# A nanobody against 16S rRNA aminocarboxypropyltransferase

The surface covered by this nanobody was a patch of helices and neighbouring loops, with leucines and tyrosines lying among polar and acidic side chains. It belonged to 16S rRNA aminocarboxypropyltransferase from the TACK group of archaea. Every structure and outcome described here was predicted by computer, and none has been tested by experiment.

The target sequence, possibly one domain of the protein: MKLQVLMFYQDDPKKCTAAKMVKFGLAQSIKKIGTKGLVLDPFSKNTLMSKDKSLINSIVGIDCSWNLADQAFSKKFNGIKRKLPPLLAGNPVNYAKLNKLTTVEALAASLFILGQKEQGLELLEKFKWGHTFYELNQNLFDEYLKLENEEQIELILKDYGLL

The starting nanobody: QVQLVESGGGLVQAEGSLRLSCLVSGDNFEDWALGWYRQAPGKQREFVARIVGDRFRAYADSVRGRFTISKDNSKKTLYLQMGSLQPEDTAVYYCRLILPDSYWGQGTQVTVSS

Computed backbone of the complex, before any changes:
């Protein structure tokens, strides 16, 4: 699966997981999103499901500070917009917090949900905490791979104590 | 350095119960990701249960419905309540800090006799 990042409003590119992925050739930096790009948009009403793989040719992470997320995602982008189902962060800034993912975590999670486990693990391997992100969420990824509709998410969250 | 000390292991008959305890040193215990793992003779160490913060709990399929993970933040203690024990649950049980860093306890032996 082709991985792309649209980077703007960067505070420090040396600490940015998106910049690190581009530096290692794991994702491409882009300025325009194609019509078949899956845009990871936390404000979308539609949750990413494995069936979405047939609609897309790339996964696009929008990298900005959380303080600027409303401004960044208010812009109209091409592509197919999806949010991730609830996941626990593994990164050192927001570890164990729900939905506080870095760009690399968001892209890896999308790969896992789309059935691209090997590529997702390869992406996370470049980060010391990357394997822990997979381990924390392994049970949730197993559930999310089977998602057919939004109603199932609430049941999963209740079963895991998240709701 | 974080230290984890397990206790509560022992010999129990099938269908019996045990409660394992793990005393954890350190600040911020309430925010941590903690878990129980086990290693039976001749097998790889396997995941048993995980608790993250105060709410998230996950279990291996083989123990779901029989085991309950919990903690007491004031005592900085992680628990594993094991019920309906079977001989295949015989293993060394390890307490683990998963996040923010990985630390393992020394393990406590659980032996389930038929």
């Amino acid at each position: 699966m082709k991985l792309q990042v649209l980077m703007f409003y960067q505070d420090d590119p040396k600490k940015c997981t998106a910049a690190k992925m581009v530096k290692f050739g794991l994702a491409q930096s882009i300025k325009k999103i194609g019509t078949k790009g899956l845009v990871l948009d936390p404000f979308s009403k539609n949750t990413l499901m494995s069936k979405d793989k047939s609609l897309i040719n790339s996964i696009v992470g929008i990298d900005c500070s959380w303080n600027l997320a409303d401004q960044a995602f208010s812009k109209k982008f091409n592509g197919i917009k999806r949010k991730l189902p609830p996941l626990l962060a593994g990164n050192p800034v927001n570890y164990a917090k729900l939905n506080k993912l870095t760009t690399v975590e968001a892209l890896a999670a999308s790969l896992f949900i789309l059935g691209q486990k090997e590529q997702g693990l390869e992406l996370l391997e470049k980060f010391k905490w990357g394997h822990t992100f997979y381990e924390l969420n392994q049970n949730l990824f197993d559930e999310y791979l089977k998602l057919e509709n939004e109603e199932q998410i609430e049941l999963i969250l209740k079963d895991y104590g998240l709701l | 350095q974080v230290q984890l000390v397990e206790s509560g292991g022992g010999l129990v008959q099938a269908e019996g119960s045990l409660r394992l305890s793990c005393l954890v040193s350190g600040d911020n215990f309430e925010d941590w990701a903690l878990g129980w793992y086990r290693q039976a003779p001749g097998k790889q160490r396997e995941f048993v249960a995980r608790i993250v913060g105060d709410r998230f709990r996950a279990y291996a399929d083989s123990v779901r419905g029989r085991f309950t993970i919990s903690k007491d933040n004031s005592k900085k203690t992680l628990y594993l309540q094991m019920g309906s024990l079977q001989p295949e649950d015989t293993a060394v049980y390890y307490c683990r800090l998963i996040l923010p860093d990985s630390y393992w306890g020394q393990g406590t032996q659980v032996t389930v006799s038929s």

Residues are numbered sequentially along each chain, without an antibody numbering scheme. At the outset, the binder's second recognition loop, CDR2, laid Val52 and Phe56 against nonpolar target residues, while CDR3 reached the target's Tyr95. Two binder arginines, Arg64 and Arg96, formed salt bridges with the target's Asp159 and Glu135, respectively. Each variant was compared with the working design, meaning the best one so far, which was initially this starting sequence.

1. Where Arg50Ser and Phe56Glu were made together in CDR2, predicted affinity fell steeply. Arg50 had hydrogen-bonded to the target's Asn139 and Glu135 backbone, and Phe56 had rested among the target's Leu88, Leu140, Tyr160 and Leu162. The variant could not be placed reliably on the target. Lost hydrogen bonds and a charge in a greasy hollow were both plausible causes, but their effects could not be separated.

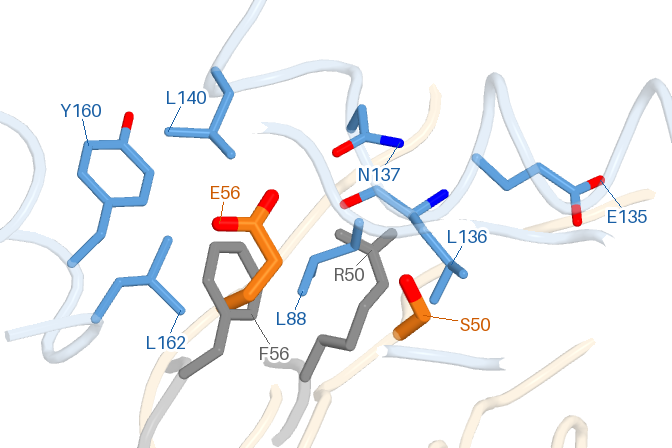
Phe56Glu and Arg50Ser near target residues including Leu88, Glu135 and Tyr160, with old side chains gray, new ones orange and target residues blue. In every panel, a dashed line is a polar contact in that particular model; the text follows the consensus of the predictions, so the two can differ.

2. Phe56Tyr in CDR2, with Ile98Phe in CDR3, probably made no difference to modelled binding, and neither was kept. The tyrosine retained the neighbours of the original ring. Ile98 had only grazed the target's Thr132, whereas Phe98 leaned on the target's Leu136, which also exchanged contact with the binder's Arg50 for contact with Val52. The rearranged packing brought no net benefit.

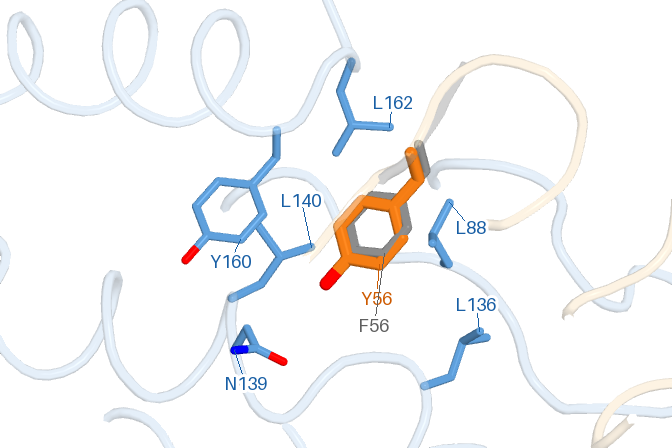
Phe56Tyr among target residues including Leu88, Leu140, Tyr160 and Leu162.

3. As a result of Ala33Arg in CDR1, predicted affinity decreased sharply. The alanine had lain just within reach of the target's Leu136, and with arginine no dependable complex emerged. Presumably a long, charged side chain could not fit where a methyl group had faced a leucine.

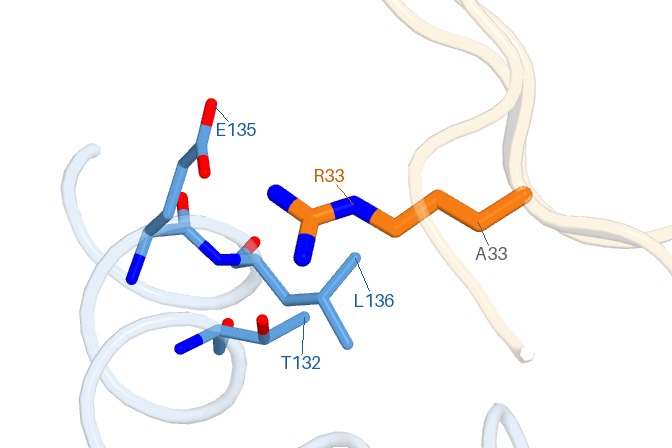
Ala33Arg laid onto the earlier design's pose, near target Thr132, Glu135 and Leu136.

4. Where Ala58Val was made in CDR2, the binder's expected affinity plunged. Ala58 had nestled against the target's Asn139 and Tyr160, and the variant's position on the target was uncertain. Valine branches right beside the backbone, so crowding at an already snug contact was a reasonable explanation.

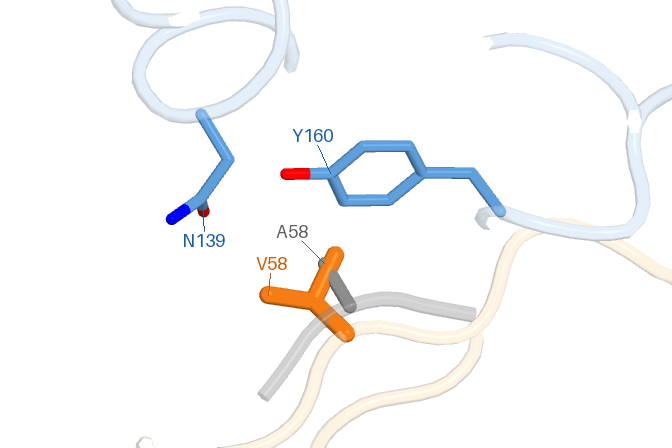
Ala58Val beside target Asn139 and Tyr160.

5. Phe56Leu probably impaired binding, and by a wide margin in the prediction. The ring's contacts with the target's Leu88, Leu140, Tyr160 and Leu162 gave way to no trustworthy arrangement. Leucine is also nonpolar, so hydrophobicity alone seemed insufficient here, and the ring's size or flatness may have mattered in this design.

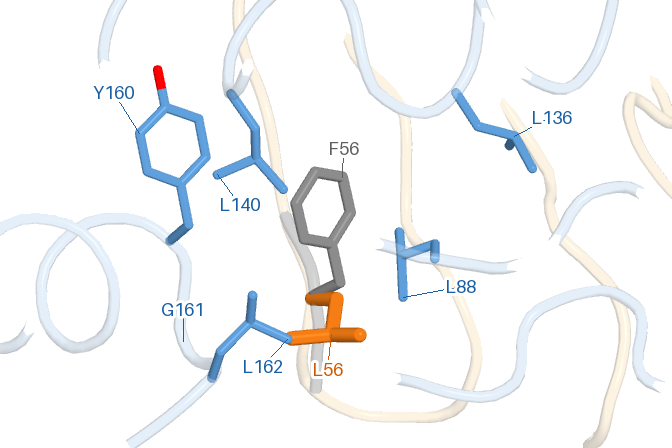
Phe56Leu laid onto the earlier design's pose, with target Leu88, Leu140, Tyr160 and Leu162 nearby.

6. As a result of Phe56His, computed affinity decreased greatly. No convincing fit replaced the phenylalanine's packing in the leucine-lined hollow. Histidine keeps a flat ring, but a smaller and more polar one, which was apparently a poor substitute within the starting interface.

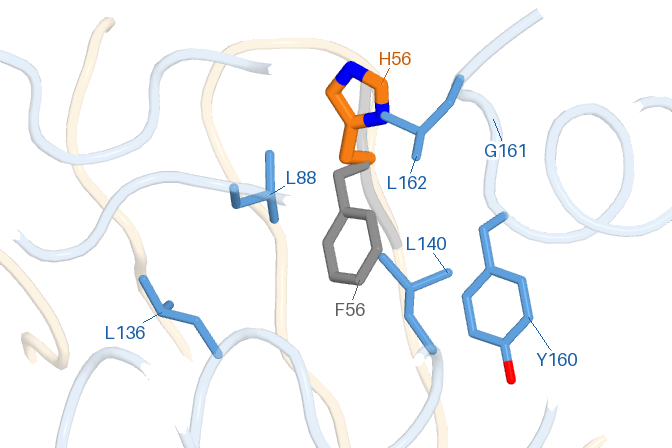
Phe56His superimposed on the earlier design's pose, near target Leu88, Leu140, Tyr160 and Leu162.

7. Where Arg57Gln was made in CDR2, predicted affinity dropped a long way. Arg57 had formed a backbone-to-backbone hydrogen bond with the target's Tyr160, and the variant found no reliable placement. Glutamine offers the same backbone groups, so that contact did not explain the loss.

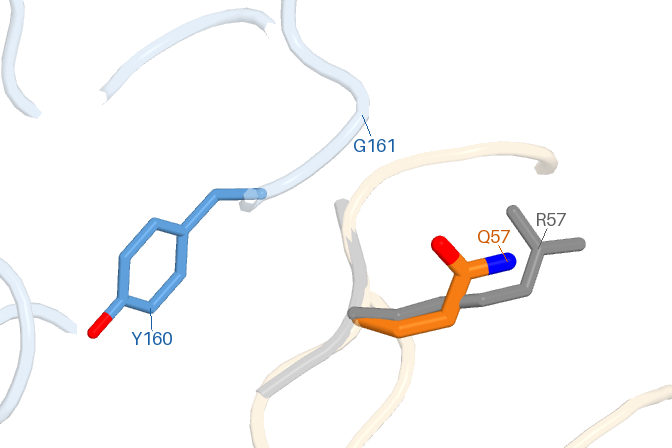
Arg57Gln laid onto the earlier design's pose, beside target Tyr160 and Gly161.

8. Asp31Phe in CDR1 was predicted to impair binding severely. The aspartate had merely brushed the target's Tyr95 and Ala96, yet the variant yielded no credible complex. Such faint contacts offered little explanation, although a bulky ring might have disturbed the loop.

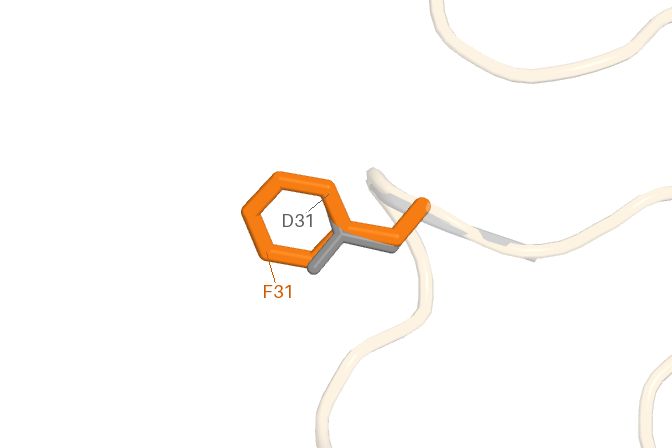
Asp31Phe laid onto the earlier design's pose, with no target residue close enough to draw.

9. As a result of Arg96Tyr in CDR3, predicted affinity increased, and this variant became the working design. The salt bridge to the target's Glu135 became a hydrogen bond. Elsewhere, the binder's Ala33 and Ile98 gained backbone hydrogen bonds to the target's Tyr95, and framework residue Phe47 settled against the target's Asn139. In exchange, the binder's Tyr37, Arg50 and Leu99 lost contacts with the target's Glu135, Leu136 and Thr132, respectively. The benefit may therefore have come from a resettling of the whole interface, which outweighed the lost charge pair.

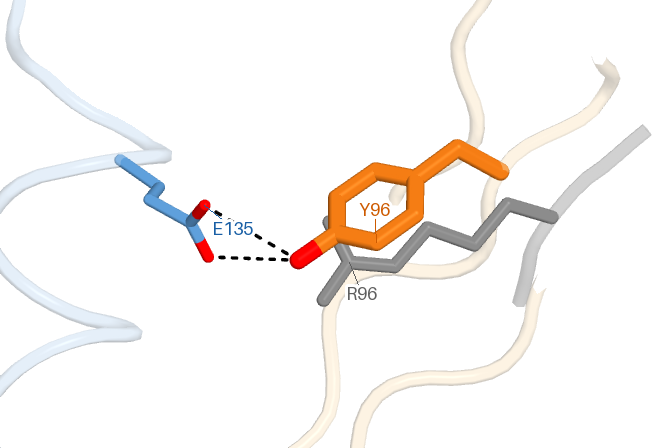
Arg96Tyr beside target Glu135.

10. Where Asp31Gly and Trp32Leu were made together in CDR1, modelled affinity climbed, and both were carried forward. Before and after, position 31 only skimmed the target's Tyr95 and Ala96, and position 32 skimmed the same tyrosine. The contacts did not account for the gain. Smaller side chains may have let the loop sit more comfortably, but this variant could not assign credit to either replacement.

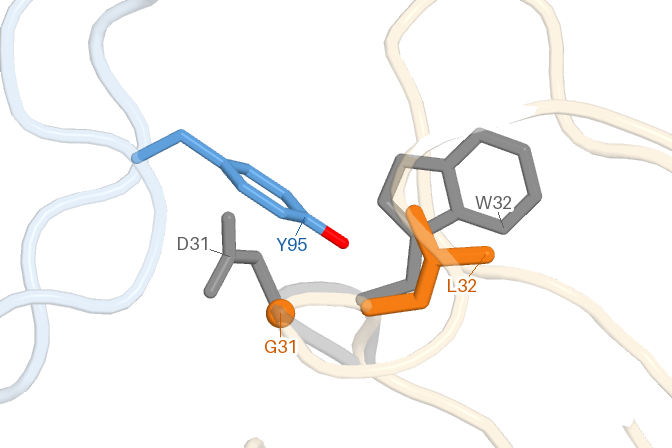
Asp31Gly and Trp32Leu near target Tyr95.

11. Leu99Thr in CDR3 probably improved binding, according to the prediction, and it joined the working design. Both residues lay against the target's Tyr95, so no new partner explained the result. Threonine is shorter and more polar, and perhaps it kept the useful contact while leaving less greasy surface exposed to water.

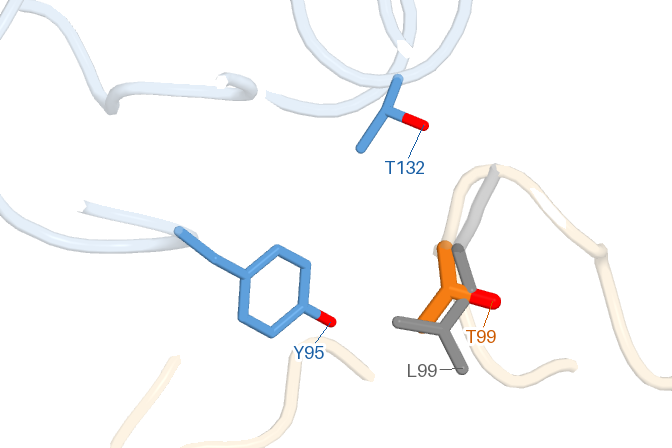
Leu99Thr near target Tyr95 and Thr132.

12. With Phe56Ser in CDR2, predicted affinity held, and the working design kept its phenylalanine. Serine gave up packing with the target's Leu88, Leu140 and Tyr160, but still met Leu162 and hydrogen-bonded to the backbone of Tyr160. The binder's Arg50 regained the target's Leu136, and the binder's Tyr59 added a backbone hydrogen bond to the target's Asn139, while Val52 lost the target's Ala96. These new contacts may have made up for the ring. The interface had also changed since leucine and histidine were tried, so it may have come to depend less on this position.

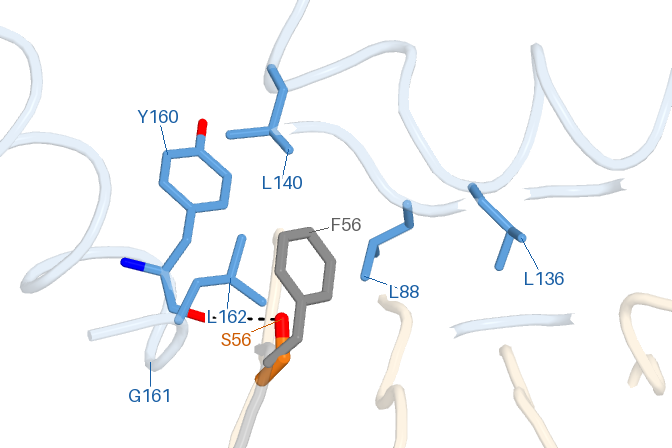
Phe56Ser among target residues including Leu88, Leu140, Tyr160 and Leu162.

13. Where Ala58Ser in CDR2 and Thr99Gly in CDR3 were combined, expected affinity fell. Ser58 kept alanine's contacts with the target's Asn139 and Tyr160. Gly99 traded packing against the target's Tyr95 for backbone hydrogen bonds to its His131 and Thr132, and the binder's Phe47 parted from the target's Asn139. Lost packing, a looser loop or added polarity at position 58 could each have contributed.

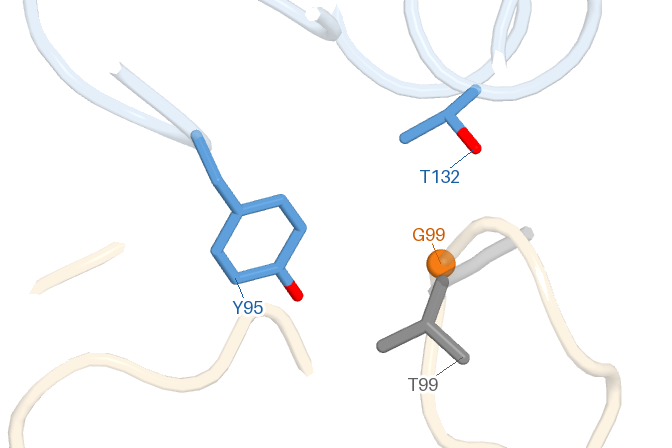
Thr99Gly near target Tyr95 and Thr132.

14. Asn28Gly and Gly31Asp in CDR1 probably left computed binding unchanged, and they were set aside. Position 28 had no lasting contact in either form, and position 31 stayed at the fringe of the target's Tyr95 and Ala96. Restoring aspartate at no evident cost hinted that Trp32Leu had mattered more in the earlier pair, although the accompanying Asn28Gly left that uncertain.

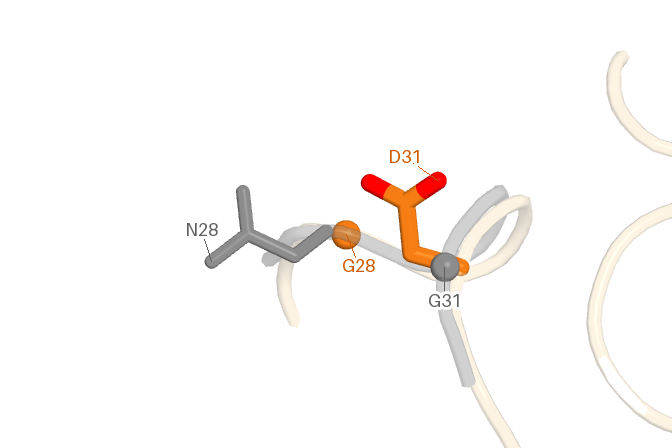
Gly31Asp and Asn28Gly, with no target residue near enough to draw.

15. As a result of Val52Ile in CDR2 and Ser102Asn in CDR3, predicted affinity decreased. Position 52 kept contact with the target's Leu88 but shifted from its Ala96 to its Leu136. Asn102 hydrogen-bonded to the target's His131, which serine had scarcely reached. The larger isoleucine may have fitted less well, or the new bond may not have repaid the cost of displacing water; neither replacement was tried alone.

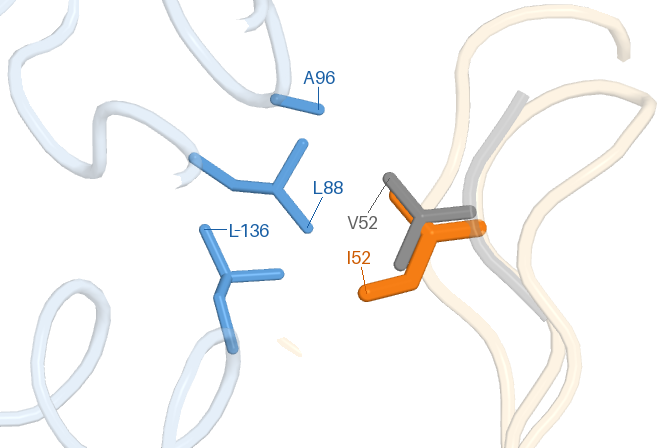
Val52Ile among target Leu88, Ala96 and Leu136.

16. Ala33Thr in CDR1 was predicted to impair binding greatly. Alanine had used its backbone to bond to the target's Tyr95. Threonine also hydrogen-bonded to that tyrosine, and pressed against both it and the target's Leu136. However, the binder's Phe47, Val52 and Ile98 lost their packing with the target's Asn139, Ala96 and Leu136, respectively. Together with the arginine result, this suggested that extra bulk at position 33 displaced useful neighbouring contacts.

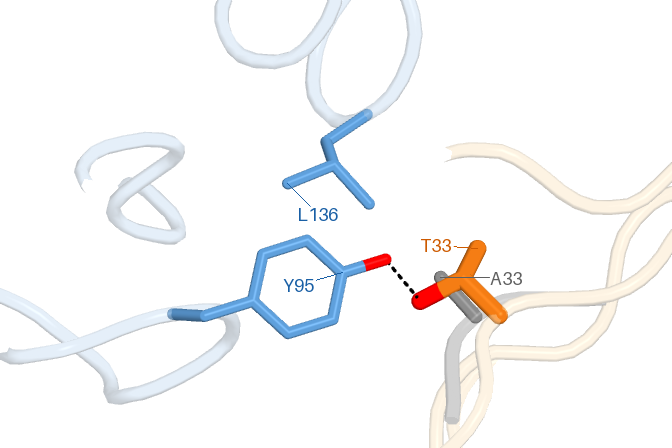
Ala33Thr beside target Tyr95 and Leu136.

17. Where Gly31Val was made in CDR1, modelled affinity was preserved, and glycine stayed in the working design. Valine, like glycine, made only glancing contact with the target's Tyr95 and Ala96. This peripheral position seemed to accept modest side chains of varied chemistry, though the larger phenylalanine had fared badly in the starting design.

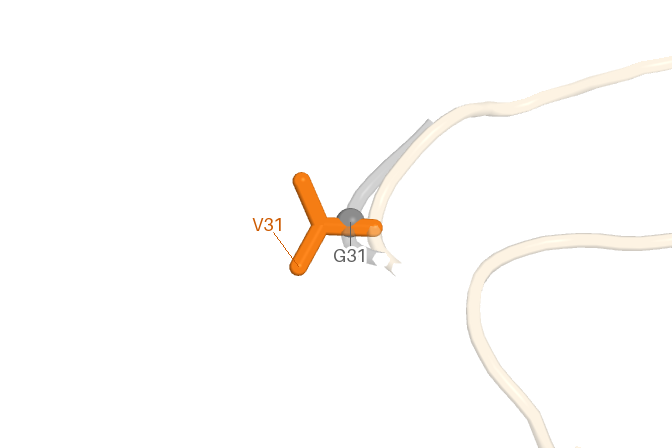
Gly31Val, with no target residue close enough to draw.

18. Pro100Ala in CDR3 probably made no difference to predicted binding, and it was not adopted. In the working design, proline rested on the target's Trp129 and made a backbone hydrogen bond to its His131. Alanine kept both, adding packing with the target's Lys128 and a backbone bond to its Thr132, while the binder's Thr99 gained a backbone bond to the target's His131. The extra contacts may have been offset by the loss of proline's rigidity.

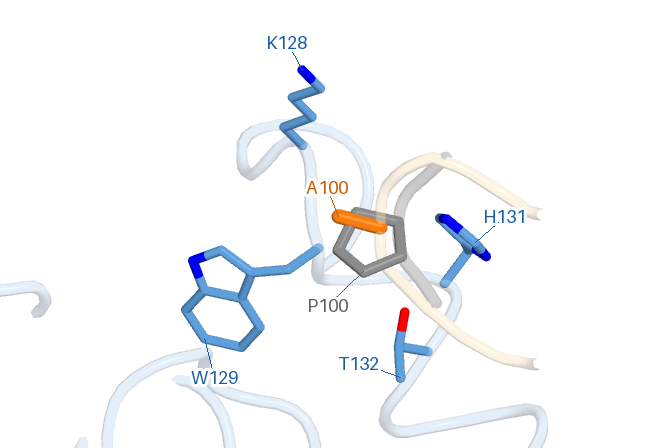
Pro100Ala near target Lys128, Trp129, His131 and Thr132.

The best design overall was thus variant 11, carrying Asp31Gly, Trp32Leu, Arg96Tyr and Leu99Thr. It was predicted to bind far better than the starting nanobody, and its interface was modelled with confidence.

The final sequence: QVQLVESGGGLVQAEGSLRLSCLVSGDNFEGLALGWYRQAPGKQREFVARIVGDRFRAYADSVRGRFTISKDNSKKTLYLQMGSLQPEDTAVYYCYLITPDSYWGQGTQVTVSS

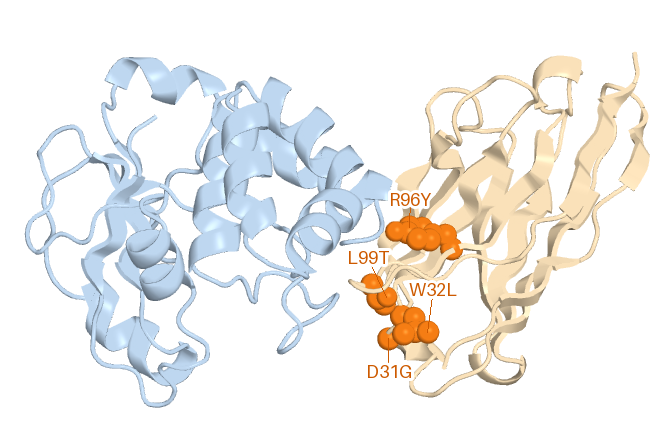
The whole final complex, with the target pale blue, the binder pale orange and the side chains that differ from the start as orange spheres.

So what did this target want from a binder? Along CDR2, the predictions favored keeping Arg50 to hydrogen-bond with the target's Glu135 backbone and Asn139, a compact valine at 52 against its Leu88 and Ala96, and a small alanine at 58 against its Asn139 and Tyr160. They also favored Arg57, for reasons its backbone bond did not reveal. Phenylalanine at binder position 56 suited the leucine-lined hollow; tyrosine appeared acceptable too, as did serine in the improved design. From the framework, Phe47 met the target's Asn139, and Arg64 paired with its Asp159.

In the other loops, the predictions favored tyrosine over arginine at binder position 96, facing the target's Glu135. The target's Tyr95 was best served by backbone hydrogen bonds from the binder's Ala33 and Ile98 and packing from Thr99, with Leu32 and a modest residue at 31 nearby. The binder's Pro100 and Asp101 extended the interface to the target's Trp129, His131 and Lys128.

The predictions argued against added bulk at binder positions 33 and 58 and, at least in the starting design, against phenylalanine at 31, leucine or histidine at 56, and glutamine at 57. Extra contacts alone were a poor guide: the predictions favored small side chains where space seemed tight, leaving the neighbouring packing intact.